Designing an antibody against a carrier domain-containing protein

The site on this carrier domain-containing protein poses a mixed chemical problem. Its helices expose hydrophobic side chains close to many acidic ones, so an antibody must cover the nonpolar surface while leaving the carboxylates either water or suitable partners.

Target sequence: MTNEEKIAILEEMLELENGTLSEATELLAIEEYDSMAKLSLIVTSDEEFGKKLSGEQIRTFKTVGDILSFWG

Starting antibody Fv: VH: EVQLVQSGAEVKKPGESLKISCKGSGYSLTKASIGWVRQMPGKGLEWMGIINPDTSLTRYSPSFQGQVTISADKSITTAYLQWSSLKASDTAMYYCARGDQESGVLLQYWGQGTLVTVSS VL: DIVMTQTPLSSPVTLGQPASISCRSSQSLTNRVGLRRLSWLQQRPGQPPRLLIYKASNRASGVPDRFSGSGAGTDFTLKISRVEAEDVGVYYCMQTLTILRTFGGGTKVEIK

Every structure and binding outcome here is computed, and none is measured. Residues are numbered sequentially along each chain, not by an antibody convention. Each mutant is made from, and compared with, the parent: the best design so far.

1. Relative to the starting parent, is the heavy-chain K31L, T58I and G104H mutant a tighter or a looser binder? Prediction: Neither; modelled affinity is about the same, and the parent stays. Heavy-chain H104 hydrogen-bonds to the backbone of target E47, E48 and G50, a stretch that glycine only grazes, and heavy-chain L31 adds contact with target S54. However, heavy-chain Q101 loses its backbone hydrogen bond to target K52, which may offset these additions.

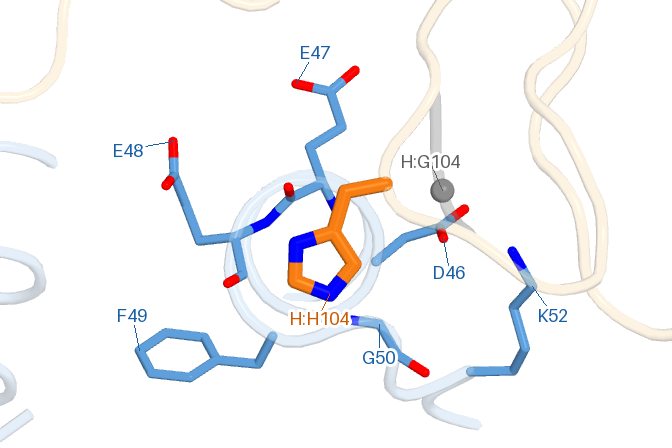
Heavy-chain G104H beside target D46 through G50 and K52, with the old side chain gray, the new one orange and target residues blue. In every panel, a dashed line is a polar contact in that particular model; the discussion ignores those that don't recur across predictions.

2. How would heavy-chain R59M with light-chain R32Y and R37Q change the interaction? Prediction: It likely wouldn't change it, so the parent is kept. Heavy-chain M59 adds packing against target L39, and light-chain Y32 spreads onto target A8 and E11. Light-chain Q37 reduces a salt bridge with target E48 to a hydrogen bond, and some contacts with target E47 and K52 disappear. Gains and losses plausibly cancel.

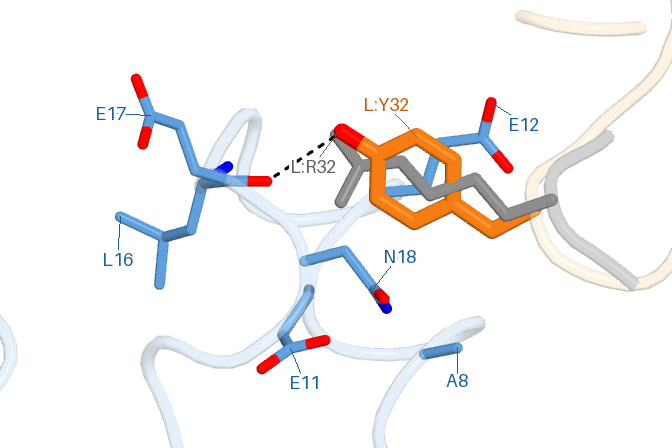
Light-chain R32Y near target A8, E11, E12, L16 and N18.

3. Should heavy-chain L107G be considered a gain-of-binding mutant? Prediction: Yes, it is expected to gain binding and becomes the parent. Neither leucine nor glycine here makes lasting contact with the target, but neighboring heavy-chain L106 switches from packing against target E47 to hydrogen-bonding with it through the backbone. Glycine's flexibility may let this loop, CDR-H3, settle more favorably.

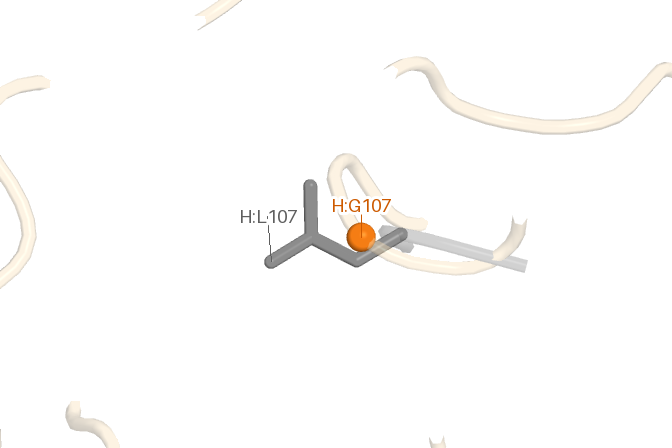
The site of heavy-chain L107G.

4. Would heavy-chain K31S and S33M with light-chain R32M hurt the antibody's grip? Prediction: Yes, computed binding is far weaker, and the mutant is dropped. In the parent, heavy-chain K31 rests against target K52 and S54, heavy-chain S33 skims target L39, I42 and V43, and light-chain R32 hydrogen-bonds to target N18. The mutant cannot be placed reliably on the target, so its contacts cannot identify the cause.

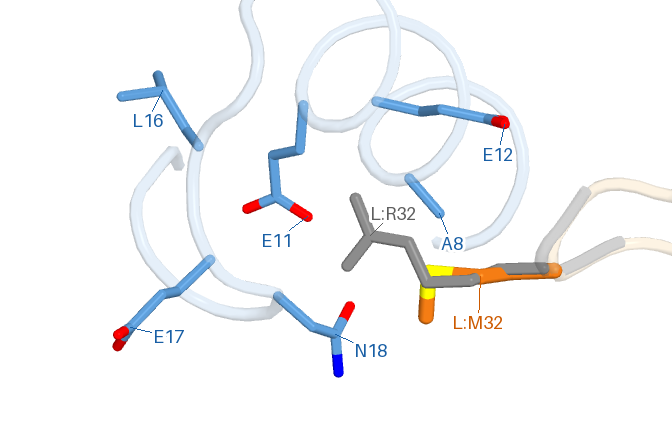
The site of light-chain R32M, with target A8, E12, L16 and N18.

5. Is the mutant with heavy-chain K31L and S33T and light-chain R37K a tighter or a looser binder than the parent? Prediction: Tighter in the model, and all three replacements carry forward. Heavy-chain T33, with its extra methyl group, now packs against target V43, and heavy-chain I50 reaches target L39. Light-chain K37 forms salt bridges with target E47 and E48, whereas arginine pairs only with E48. Heavy-chain L31 still lies against target K52 and S54, perhaps with less charge repulsion. Some hydrogen bonds are lost elsewhere, and no replacement can be credited alone.

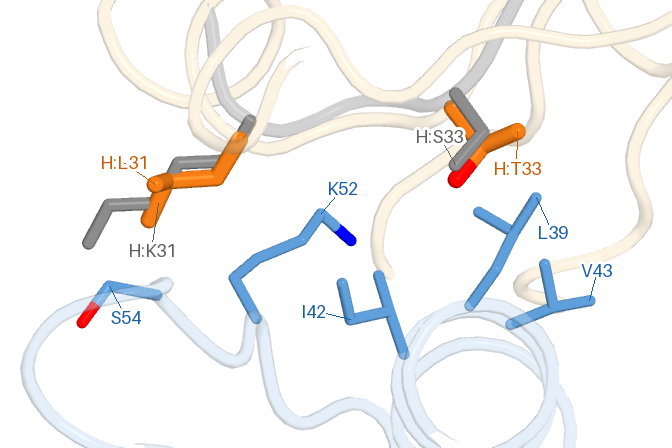
Heavy-chain K31L and S33T with target L39, I42, V43, K52 and S54.

6. How would heavy-chain S28G and T55D with light-chain R101T change the interaction? Prediction: They would be expected to weaken it greatly, and the parent stays. Light-chain T101 cannot replace arginine's salt bridge to target E47. The antibody shifts: heavy-chain D55 hydrogen-bonds to target S35, heavy-chain L31 leaves target K52 and S54 for L39, and heavy-chain T33 leaves target V43. Losing a charged anchor could explain this, although that replacement is not tested alone.

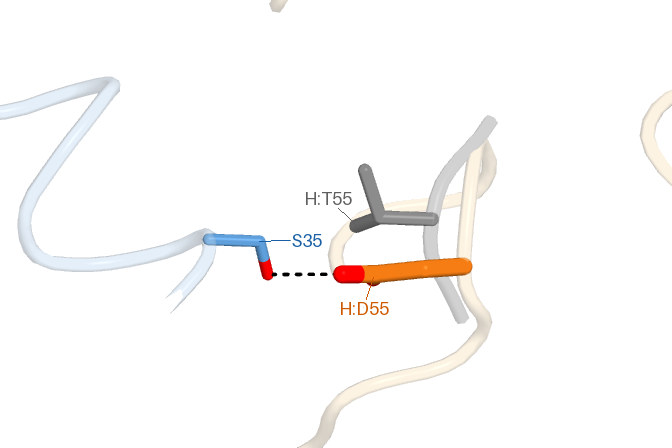
Heavy-chain T55D near target S35, with the parent laid onto the mutant's pose.

7. Should heavy-chain G104H alone count as a gain-of-binding mutant? Prediction: No, its computed effect is neutral, so glycine stays. Where glycine only brushes the target, histidine hydrogen-bonds to the backbone of target D46 and leans on target E47. Such contacts may merely repay the cost of shedding water and restricting the loop.

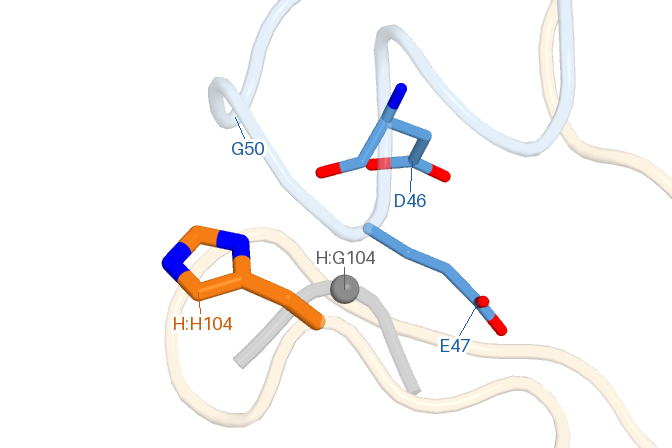
Heavy-chain G104H with target D46, E47 and G50.

8. Would light-chain L35I, T96S and I99V hurt the antibody's grip? Prediction: No, modelled binding holds steady, and the parent is retained. The shorter light-chain V99 keeps contact with target S40 but gives up L39 and V43. Light-chain positions 35 and 96 have little contact before or after. The lost packing appears tolerable in this combination.

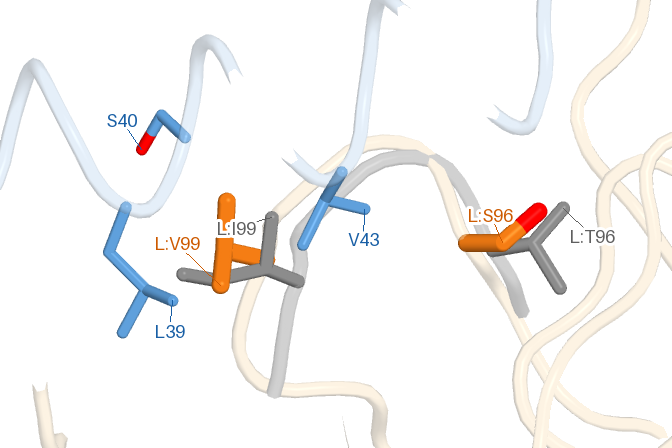
Light-chain I99V and T96S with target L39, S40 and V43.

9. Relative to the parent, is the mutant with heavy-chain T55S and G104L and light-chain R32N tighter or looser? Prediction: Far looser in the model, so it is discarded. Both heavy-chain positions remain in only glancing contact. Light-chain N32 keeps target E12 and gains A8, but loses arginine's hydrogen bonds to target N18 and the L16 backbone. Arginine's reach and charge may suit this acidic patch, although tyrosine, which still reaches target L16, is tolerated in mutant 2.

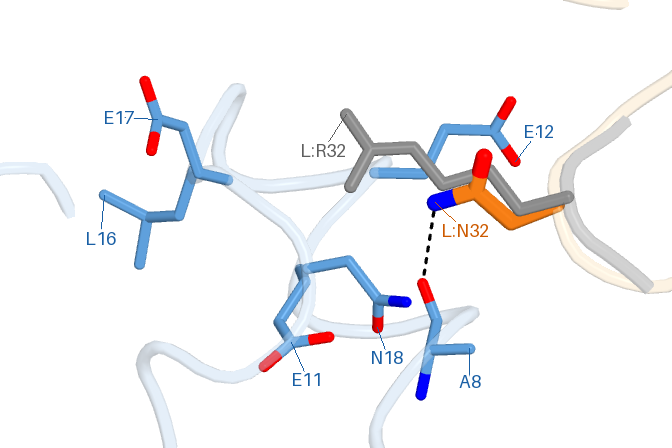
Light-chain R32N near target A8, E12, L16 and N18.

10. How would heavy-chain A32Y, P53I and V105I change the interaction? Prediction: They would be expected to strengthen it, and this mutant becomes the parent. Heavy-chain Y32 reaches target K52, which alanine does not; an aromatic ring is a good partner for lysine's long, charged side chain. Heavy-chain I105 turns a faint contact with target E47 into packing. Heavy-chain position 53 stays off the target, so any effect there is presumably indirect.

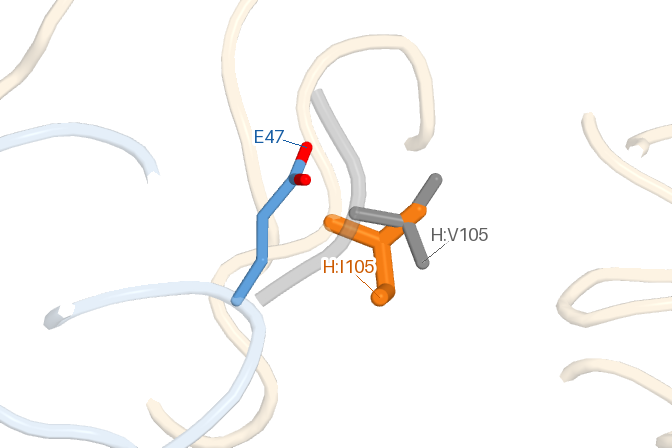
Heavy-chain V105I beside target E47.

11. Should the reversion heavy-chain I105V be considered a gain-of-binding mutant? Prediction: No, computed binding is about unchanged, and isoleucine stays. Valine withdraws from target E47 at no evident cost. The preceding gain therefore probably comes from heavy-chain A32Y, P53I or both.

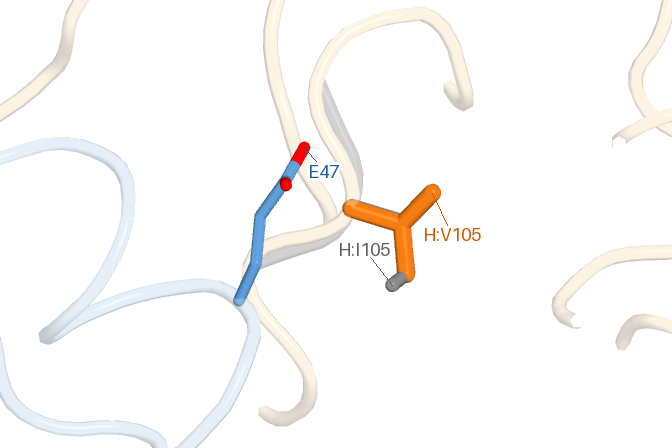
Heavy-chain I105V beside target E47.

12. Would heavy-chain S103R hurt the antibody's grip? Prediction: No, binding is expected to hold steady, and the parent stays. Serine grazes target D46 and E47, but arginine forms no stable contact with either, and heavy-chain I105 and L106 lose their interactions with target E47. Positive charge merely placed near these acids seems insufficient.

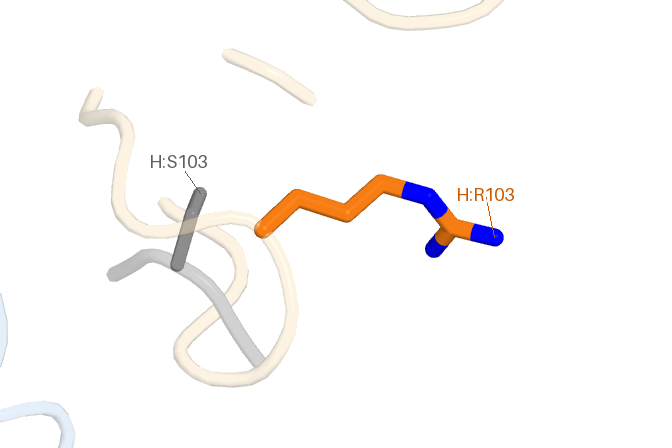
The site of heavy-chain S103R.

13. Is heavy-chain L57S a tighter or a looser binder than the parent? Prediction: Looser in the model, so leucine is kept. Leucine covers target S35, K38 and L39, whereas small, polar serine reaches only L39. Light-chain I99 also loses target L39, and heavy-chain I105 loses target E47. This single replacement suggests that nonpolar bulk matters against this helix.

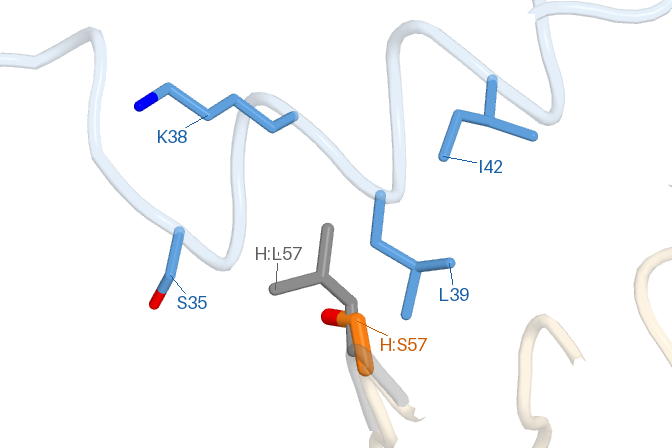
Heavy-chain L57S with target S35, K38, L39 and I42.

14. How would heavy-chain L29S, N52Q and L106P change the interaction? Prediction: They likely wouldn't change it, and none is adopted. Heavy-chain Q52 keeps target I42 and adds a hydrogen bond to the backbone of target L53. Heavy-chain P106, lacking an amide hydrogen, packs against target E47 in place of the backbone hydrogen bond. Light-chain K37 gains a salt bridge to target E47, but heavy-chain Y32, T33 and I50 lose packing, apparently an even trade.

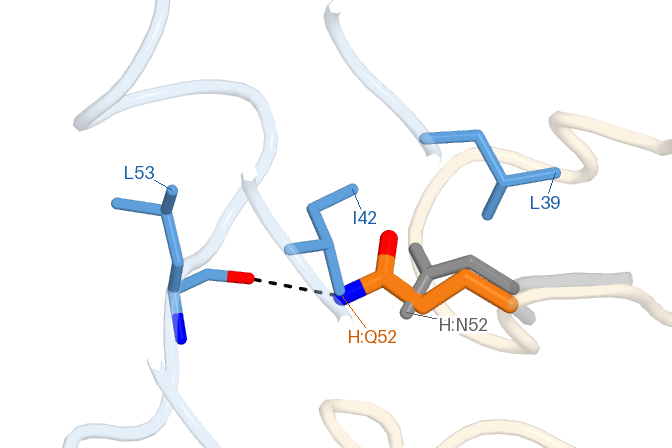
Heavy-chain N52Q with target L39, I42 and L53.

15. Should heavy-chain Y32W and I50F with light-chain R101K count as a gain-of-binding mutant? Prediction: No, it shows a large computed loss and is set aside. Heavy-chain W32 still meets target K52, and light-chain K101 still pairs with target E47. However, heavy-chain F50 only skims target L39, where isoleucine packs, and contacts with target S35 and E47 are lost elsewhere. Bulkier rings may disturb the fit, but the contacts do not fully explain so large a loss.

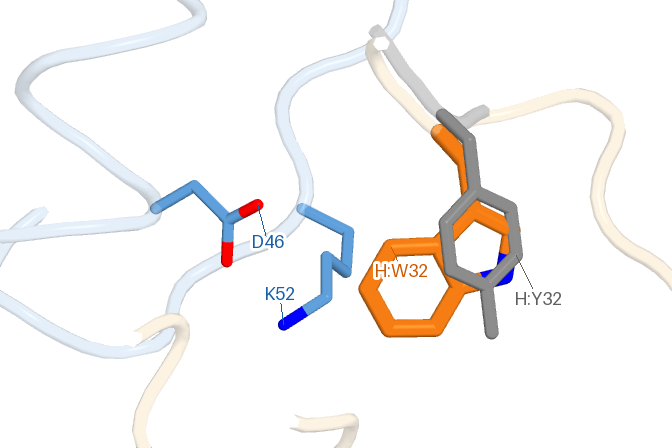
Heavy-chain Y32W near target D46 and K52.

16. Would heavy-chain D54K hurt the antibody's grip? Prediction: Yes, modelled binding weakens sharply, and aspartate stays. Aspartate hydrogen-bonds to the backbone of target G55 at the start of a helix, where exposed amide groups favor a negative charge. Lysine's side chain cannot accept that bond and reverses the charge. This is a plausible cause, though the mutant yields no trustworthy bound structure.

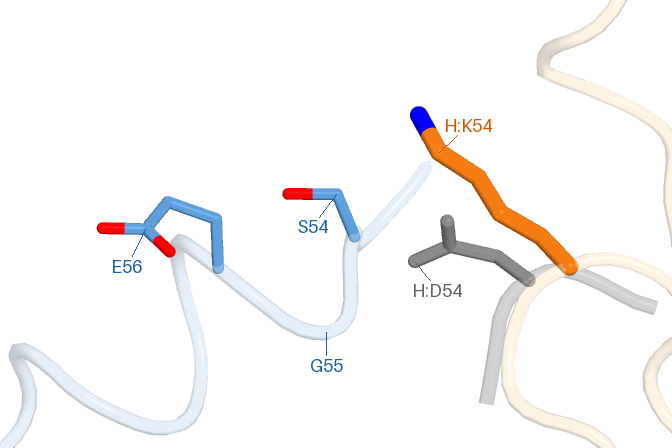
The site of heavy-chain D54K, with target S54, G55 and E56.

17. Relative to the parent, is the mutant with heavy-chain N52M and E102H and light-chain L97N tighter or looser? Prediction: Looser in the model, and the parent stands. Heavy-chain M52 keeps target I42, heavy-chain H102 still just brushes target G50, and light-chain N97 loses only a faint contact with target E12. These contacts explain little. Heavy-chain position 52 may prefer an amide, since glutamine is tolerated, but its effect is not isolated.

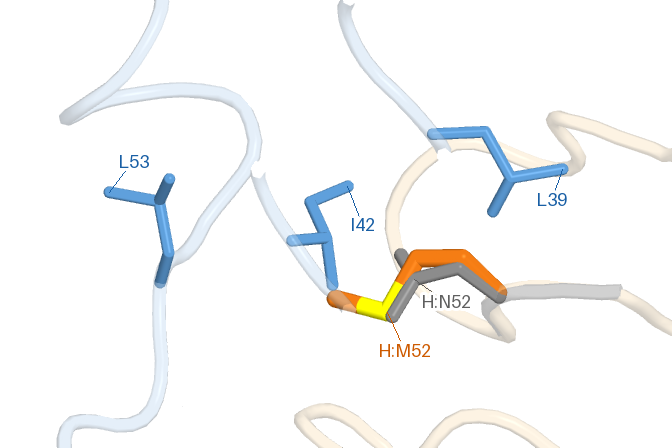
Heavy-chain N52M with target L39, I42 and L53.

The best design is mutant 10, predicted to bind far better than the start, with a confidently modelled interface. It carries heavy-chain K31L, A32Y, S33T, P53I, V105I and L107G, plus light-chain R37K.

Final antibody Fv: VH: EVQLVQSGAEVKKPGESLKISCKGSGYSLTLYTIGWVRQMPGKGLEWMGIINIDTSLTRYSPSFQGQVTISADKSITTAYLQWSSLKASDTAMYYCARGDQESGILGQYWGQGTLVTVSS VL: DIVMTQTPLSSPVTLGQPASISCRSSQSLTNRVGLRKLSWLQQRPGQPPRLLIYKASNRASGVPDRFSGSGAGTDFTLKISRVEAEDVGVYYCMQTLTILRTFGGGTKVEIK

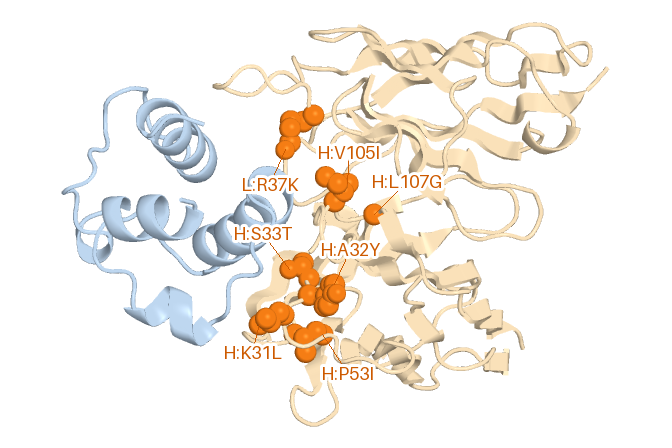
The whole final complex, with the target pale blue, the antibody pale orange and side chains that differ from the start as orange spheres.

For this target, the predictions favor medium-sized, largely nonpolar side chains over the helix bearing target L39 and V43: heavy-chain T33, I50 and especially L57, with isoleucine or valine at light-chain 99. They favor positive charges that pair directly with target E47 and E48, as light-chain R101, K37 and K55 do, and a long hydrogen-bonding side chain at light-chain 32. Heavy-chain L31 and Y32 suit target K52, while heavy-chain D54 supplies an acceptor for the backbone of target G55. Glycine is favored over leucine at heavy-chain 107, apparently through its effect on the loop.

The predictions argue most directly against lysine at heavy-chain 54 and serine at heavy-chain 57. Less certainly, because the replacements come in groups, they disfavor threonine at light-chain 101, methionine or asparagine at light-chain 32, and bulkier residues at heavy-chain 32, 33 and 50. Extra contacts or charge at heavy-chain 103 to 105 bring no predicted gain by themselves.